The site on this DUF192 domain-containing protein posed a problem of mixed chemistry. Aromatic rings, leucines and methionines lay across its helices and loops with arginines among them, so a minibinder had to cover a greasy surface while accommodating positive charge. All effects on binding described here came from structure prediction, as did the structures themselves, and none was measured in a laboratory.

Target sequence: MKTVIISNLTQSQVRPIQAGYCASFLCQLRGLMFRESIPAGEGLLLVQKKDDKLSATIHMMFMRFDICAVWMNKACEVVDVRYARRWGLAFAPRTAACYVLELNAARINDFCIGDKVHIDESVSTN

Starting binder: NEEYDEELEELYKKNPAAKVMVKIYKKLKGKDLSDEEAEKKGKKLMKSLISELKEEFPDEKEDIEEFEKELQ

Here is the predicted structure of the unmutated complex.
């Protein structure tokens, strides 16, 4: 799975995240299910083609830990941030998004609505 | 809750595997299960729903079979 580096351009003190680029059917079906945890420096970026509320909705079924979910639109602006409790069924953004960044819950304060984000795809791991 | 049920029905139409996740959620809700109990029961339920998932996404059968290995 391709890996990208995600940086908060609005808040330069926020340490970058190495995120899996999650666009395939299998990746979006499995997500982070059955994992014991996710390190604070890692994440999963769920990718859709268009900004949309319903397609950007996530579930937390089969999760073993809670996460911080960060929704971003096609212009790479943060449009919503939520704490997502494991085994919760549906978490939808309040504004249409095409990216959902799933992070360690400890990062809940690292992104705010209106922040600009950079997604660096040049660091592919093949 | 009844509010969740209505929102979940709309999700059926647009998200991968949403239909099967809604069925599992409905079977597990209100049972006061630990995370371990929910995972065990949820895996058993998901195994029984794999054929439905393959029917819904016939072009994704290989990926669904790979996912099925994680339910063991």

The starting binder had 72 residues in four helices. Helix 1 lay against target L54, T57 and L89, and helix 2 covered target M61 and F62. Helix 3 reached target F34, R64, R86 and W87, while helix 4 ran along target L26 to F34.

Trial 1 combined N15→H, Y25→L, D35→V and I64→Y. Binder N15 had hydrogen-bonded to the backbone of target L54, Y25 had touched target M61 and L89, D35 had paired with target R86, and I64 had met target F25. Per the model, the set probably lowered affinity greatly. The hydrogen bond and salt bridge disappeared, and L25 fell short of target L89. Any of these losses could have contributed.

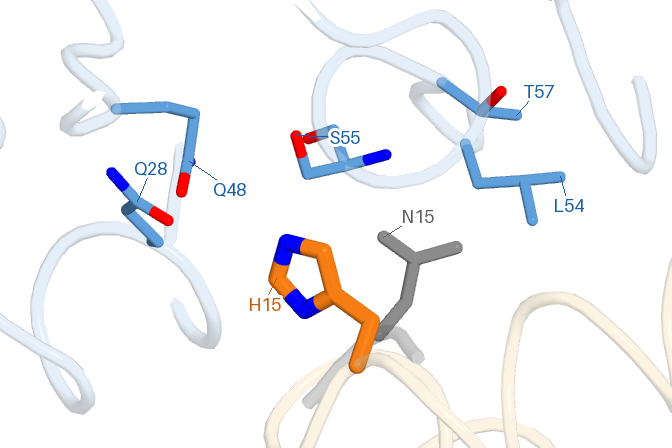
N15→H near target L54, S55 and T57, with the old side chain gray, the new one orange and target residues blue. These views use one predicted model apiece and draw its polar contacts as dashes; the text follows the consensus of the predictions, so the two can differ.

Trial 2 made F67→W and E70→Y in helix 4, where F67 had rested on target L29, R30 and M33, and E70 had formed a salt bridge with R30. With both applied, predicted binding was sharply reduced. W67 kept those neighbors and added target L26, but Y70 could not replace the charge pair, a plausible cost.

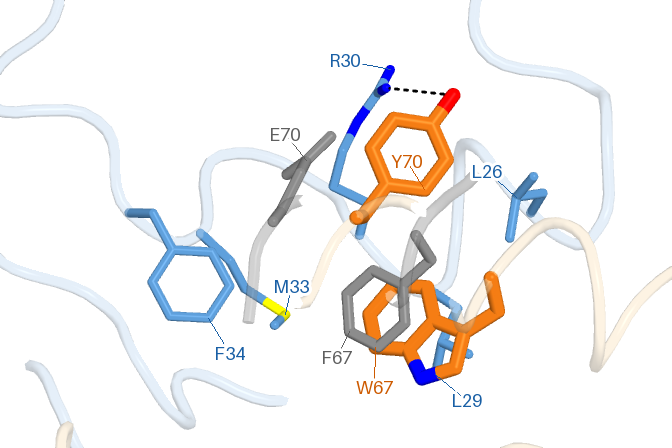
F67→W and E70→Y beside target L26, R30, M33 and F34.

Trial 3 introduced Y25→H, D35→K, A38→V and K43→N. The old residues had touched target M61 and L89, R86, W87 and F34, respectively. The computed verdict was strongly unfavorable. The binder could not be placed reliably, so repulsion between its K35 and target R86 remained only a possible explanation.

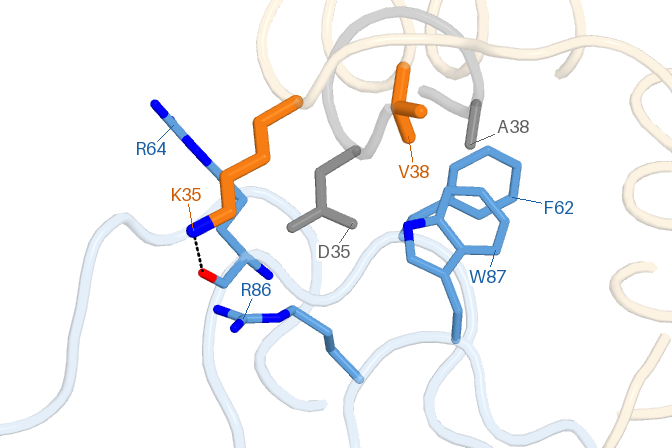
D35→K and A38→V with target R64, R86 and W87.

Trial 4 paired D35→E, at helix 3's salt bridge to target R86, with F57→H, in a loop against target F25. The model indicated that the pair probably raised affinity, and it became the best design so far. E35 kept the bridge and also reached target W87, while H57 stayed on target F25. The longer acid may have fitted better, although neither substitution was tested alone.

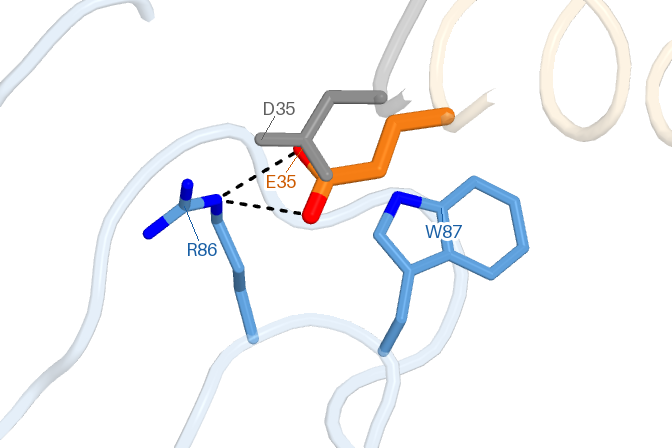
D35→E beside target R86 and W87.

Trial 5 applied F67→N and E70→K to that design, in which F67 had touched target L26, R30 and M33 and E70 had paired with R30. With these in place, binding was expected to be much weaker. No dependable arrangement emerged. Removing a hydrophobic ring and setting a lysine near an arginine were both likely liabilities.

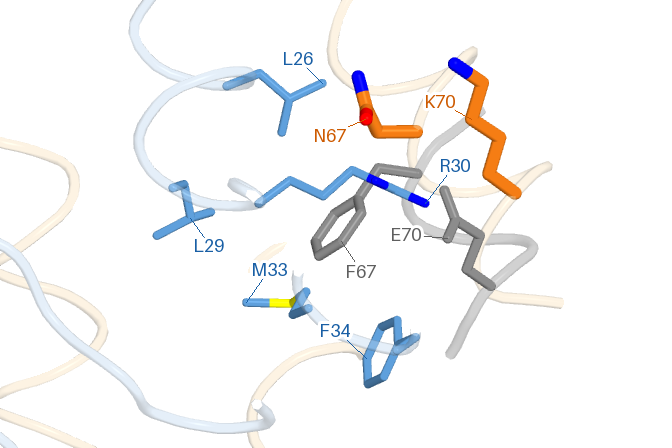
F67→N and E70→K, overlaid on the earlier design's pose, near target L26, R30 and M33.

Trial 6 made K43→R, E60→K and E70→P. Binder K43 had sat by target F34 and R64, E60 had hydrogen-bonded to the backbone of target F25 and L26, and E70 had bridged to target R30. The prediction was heavily unfavorable. The binding geometry was uncertain, but the loss of both acids and a proline in helix 4 offered possible causes.

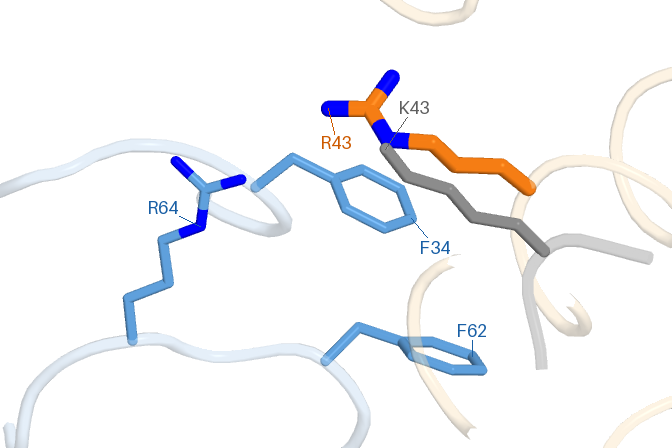
K43→R near target F34, F62 and R64.

Trial 7 brought A17→I, Y25→W, G42→A and I64→L. Binder A17 had touched target Q28 and L29, Y25 target M61 and L89, and I64 target L26, while G42 had grazed target F62. According to the model, affinity probably fell steeply. I17 added target F25 and A42 settled on target F62, but W25 missed target L89 and binder F67 left target M33. The combined bulk may have shifted the binder.

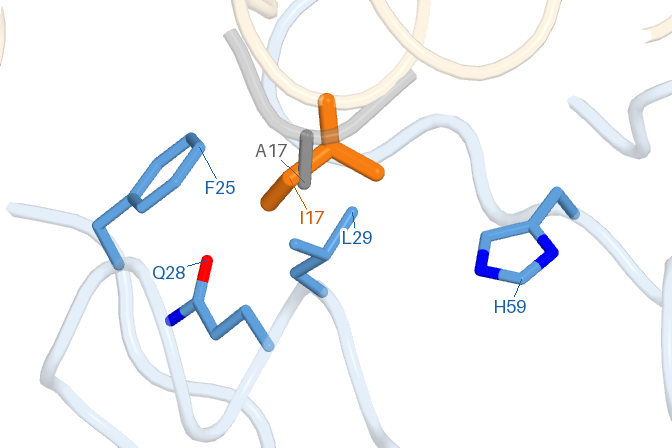
A17→I among target F25, Q28, L29 and H59.

Trial 8 combined A17→V, M21→V and A38→K. Binder A17 had faced target Q28 and L29, M21 had spanned target L29, H59, M61 and F62, and A38 had met target W87. With the three applied, predicted binding was enhanced, and all were carried forward. V17 gained target F25, V21 retained target H59 and M61, and K38 stayed on W87. Modest growth at 17 and shrinkage at 21 may have seated helix 2 better.

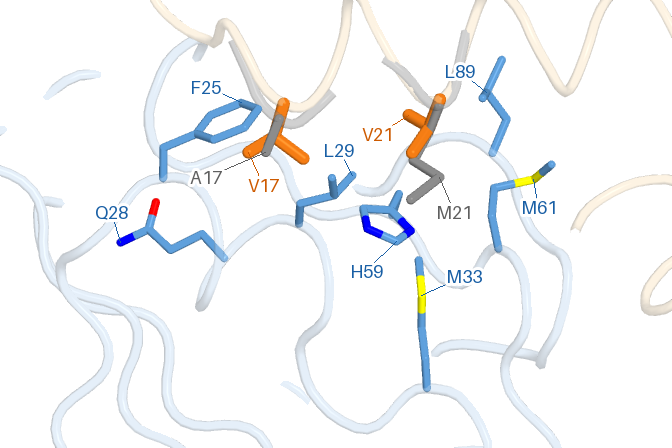
M21→V and A17→V with target F25, L29, H59 and M61.

Trial 9 tested E7→F and Y25→W. Binder E7 had lacked a consistent partner, and Y25 had lain on target M61 and L89. The modelled effect was about nil, so neither was kept. F7 reached target L54 and A92, and W25 preserved the tyrosine's contacts. Why the added packing brought no clear gain was not evident.

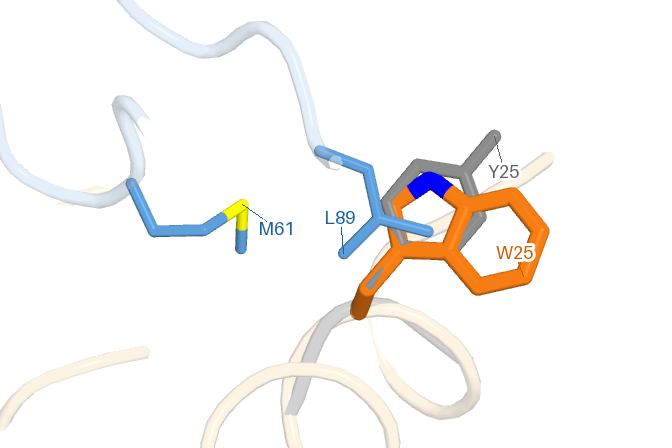
Y25→W beside target M61 and L89.

Trial 10 made P16→A and E60→K. Both old residues had touched target F25, and E60 had also hydrogen-bonded to target S24 and the backbone of F25 and L26. Per the model, the pair probably weakened binding greatly. A16 lost steady contact, and K60 touched F25 without hydrogen bonding. Glutamate likely suited the exposed amides at the start of that target helix, whose hydrogen bonds a lysine side chain cannot accept.

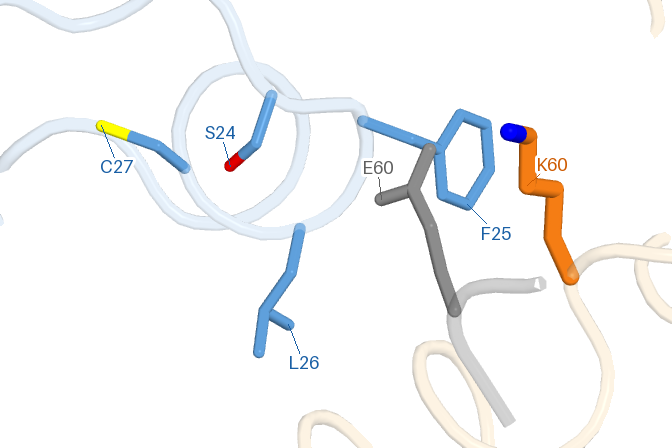
E60→K near target S24, F25, L26 and C27.

Trial 11 introduced E35→Q, E39→D, E60→D and E70→L. These glutamates had engaged target R86, R64, the F25 and L26 backbone, and R30, respectively. The computed result was strongly unfavorable. Their salt bridges vanished, and D60 held no consistent contact. Since both aspartates kept the charge yet lost their partners, reach appeared to matter as well.

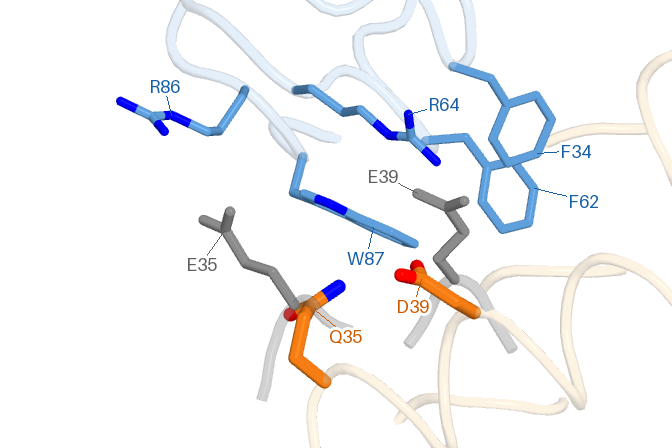
E39→D and E35→Q with target R64, R86 and W87.

Trial 12 combined E7→F, V22→I, Y25→W and K41→A. Binder V22 had touched target L89 and Y25 target M61 and L89, while E7 and K41 had no regular partners. With all four applied, predicted binding was stronger, giving a new best design so far. F7 covered target L54, A90 and A92, and I22 and W25 both met target L89. Comparison with trial 9 pointed to V22→I, K41→A or both, perhaps through fuller packing around L89.

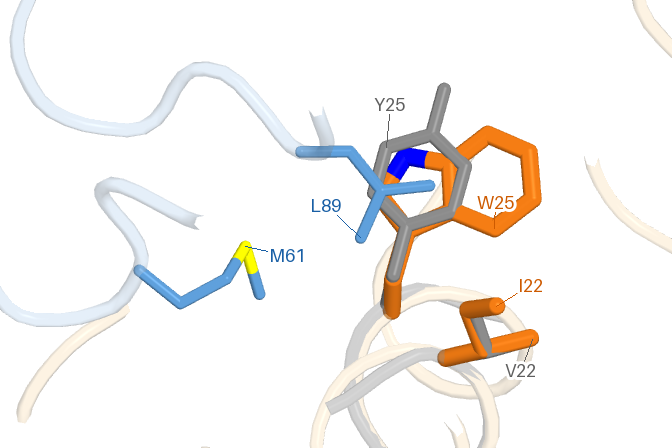
Y25→W and V22→I beside target M61 and L89.

Trial 13 made W25→D, K43→Y, L53→F and E60→Y. Binder W25 had covered target M61 and L89, K43 had met target F34, and L53 and E60 had both engaged target F25. The model suggested a large drop in affinity. F53 and Y60 made no lasting contact, while D25 stayed against M61 and L89. Lost hydrogen bonds and an acid on a greasy patch probably outweighed any relief from removing a lysine near target R64.

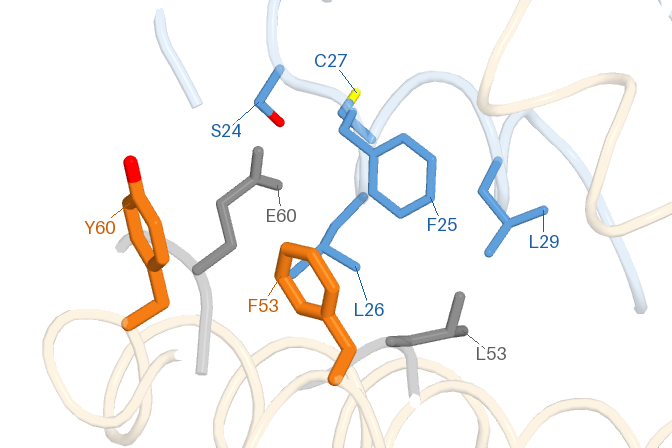
E60→Y and L53→F near target S24, F25 and L26.

Trial 14 brought P16→L, K38→Y, I64→L and F67→L. The first three positions had touched target F25, W87 and L26, respectively, and F67 had spanned target L26, R30 and M33. With this set, computed binding was greatly reduced. L16 and Y38 kept their partners, but L64 only brushed L26, and L67 lost R30 and M33. Helix 4 seemed to fit less snugly.

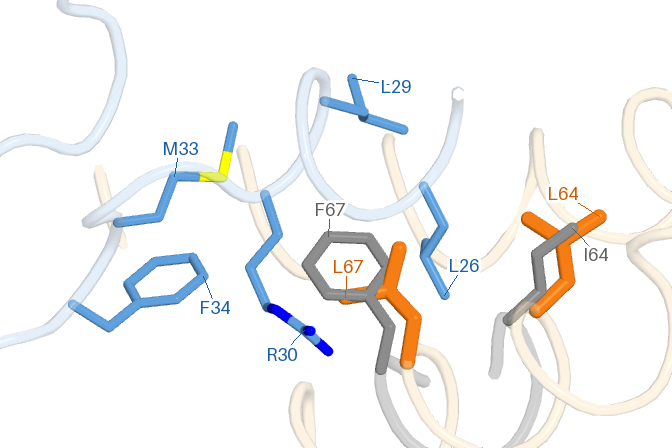
F67→L and I64→L with target L26, R30 and M33.

Trial 15 tested I22→H, M46→I and E70→K. Binder I22 had met target L89, M46 target L29 and F62, and E70 target R30 and F34. The predicted effect was unfavorable. H22 and K70 disengaged, and I46 kept only F62. Thinner hydrophobic packing and the missing salt bridge were plausible causes.

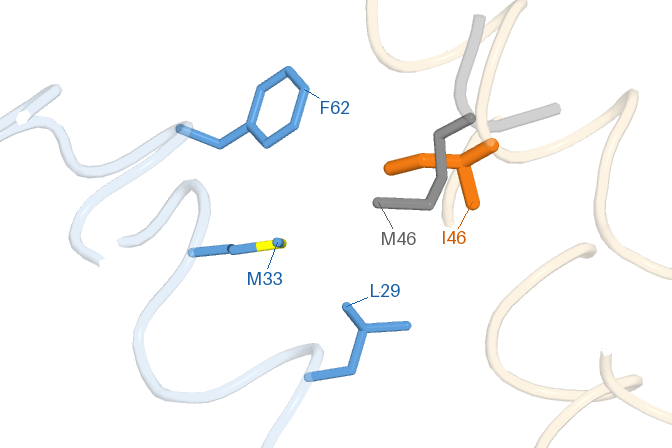
M46→I among target L29, M33 and F62.

Trial 16 combined Y4→R, V17→P, V21→I and F67→V. Binder Y4 had skimmed target L89, V17 had touched target F25, Q28 and L29, V21 target H59 and M61, and F67 target L26, R30 and M33. Per the model, affinity probably declined sharply. P17 and I21 kept those neighbors, but V67 lost M33 and binder F7 left target A90 and A92. The smaller side chain at 67 may have contributed, as may proline strain in helix 2.

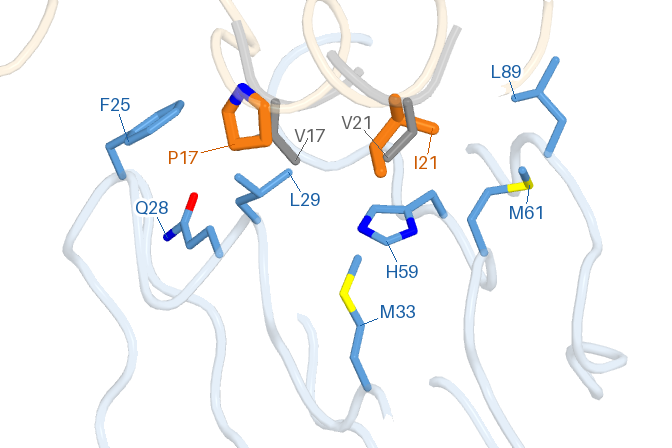
V21→I and V17→P near target F25, L29, H59 and M61.

Trial 17 made N15→Q, V20→L, L28→M and E70→R. Binder N15 had bonded to the backbone of target L54, V20 had touched target L29, L28 had grazed target W87, and E70 had paired with target R30. With these applied, binding was expected to be reduced. Q15 added a hydrogen bond to the backbone of target T57, and L20 and M28 changed little. R70 lost the salt bridge, the likeliest cost.

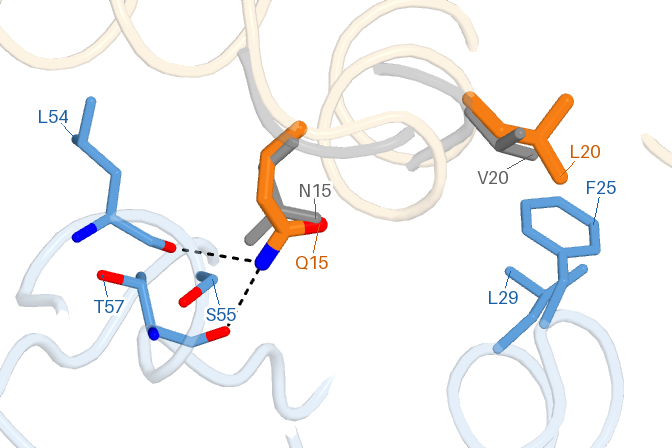
N15→Q and V20→L with target L29, L54 and T57.

The best design overall came from trial 12 and was predicted to bind far better than the start. It carried E7→F, A17→V, M21→V, V22→I, Y25→W, D35→E, A38→K, K41→A and F57→H.

Final binder: NEEYDEFLEELYKKNPVAKVVIKIWKKLKGKDLSEEEKEKAGKKLMKSLISELKEEHPDEKEDIEEFEKELQ

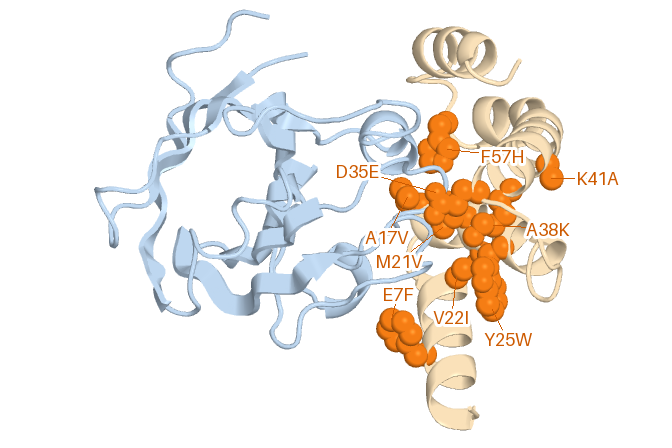
The whole final complex, with the target pale blue, the binder pale orange and side chains that differ from the start as orange spheres.

The predictions favored a closely fitted hydrophobic face supported by glutamates. On that face, binder V17 met target F25 and L29, V21 met target H59 and M61, I22 and W25 covered target L89, M46 joined target L29 and F62, and F7 extended toward target A92. Binder F67 spanned target L26, R30 and M33, and every variant replacing it, whether with something larger or smaller, fared much worse. Among the acids, binder E35, E39 and E70 paired with target R86, R64 and R30, while E60 bonded to the backbone of target F25 and L26.

The predictions disfavored designs that shortened, neutralized or reversed those acids, put histidine or aspartate against the target's M61 and L89 patch, or added prolines to helices. Extra contacts alone did not assure a predicted gain. Because substitutions always came in groups, each preference for a single position remained an inference.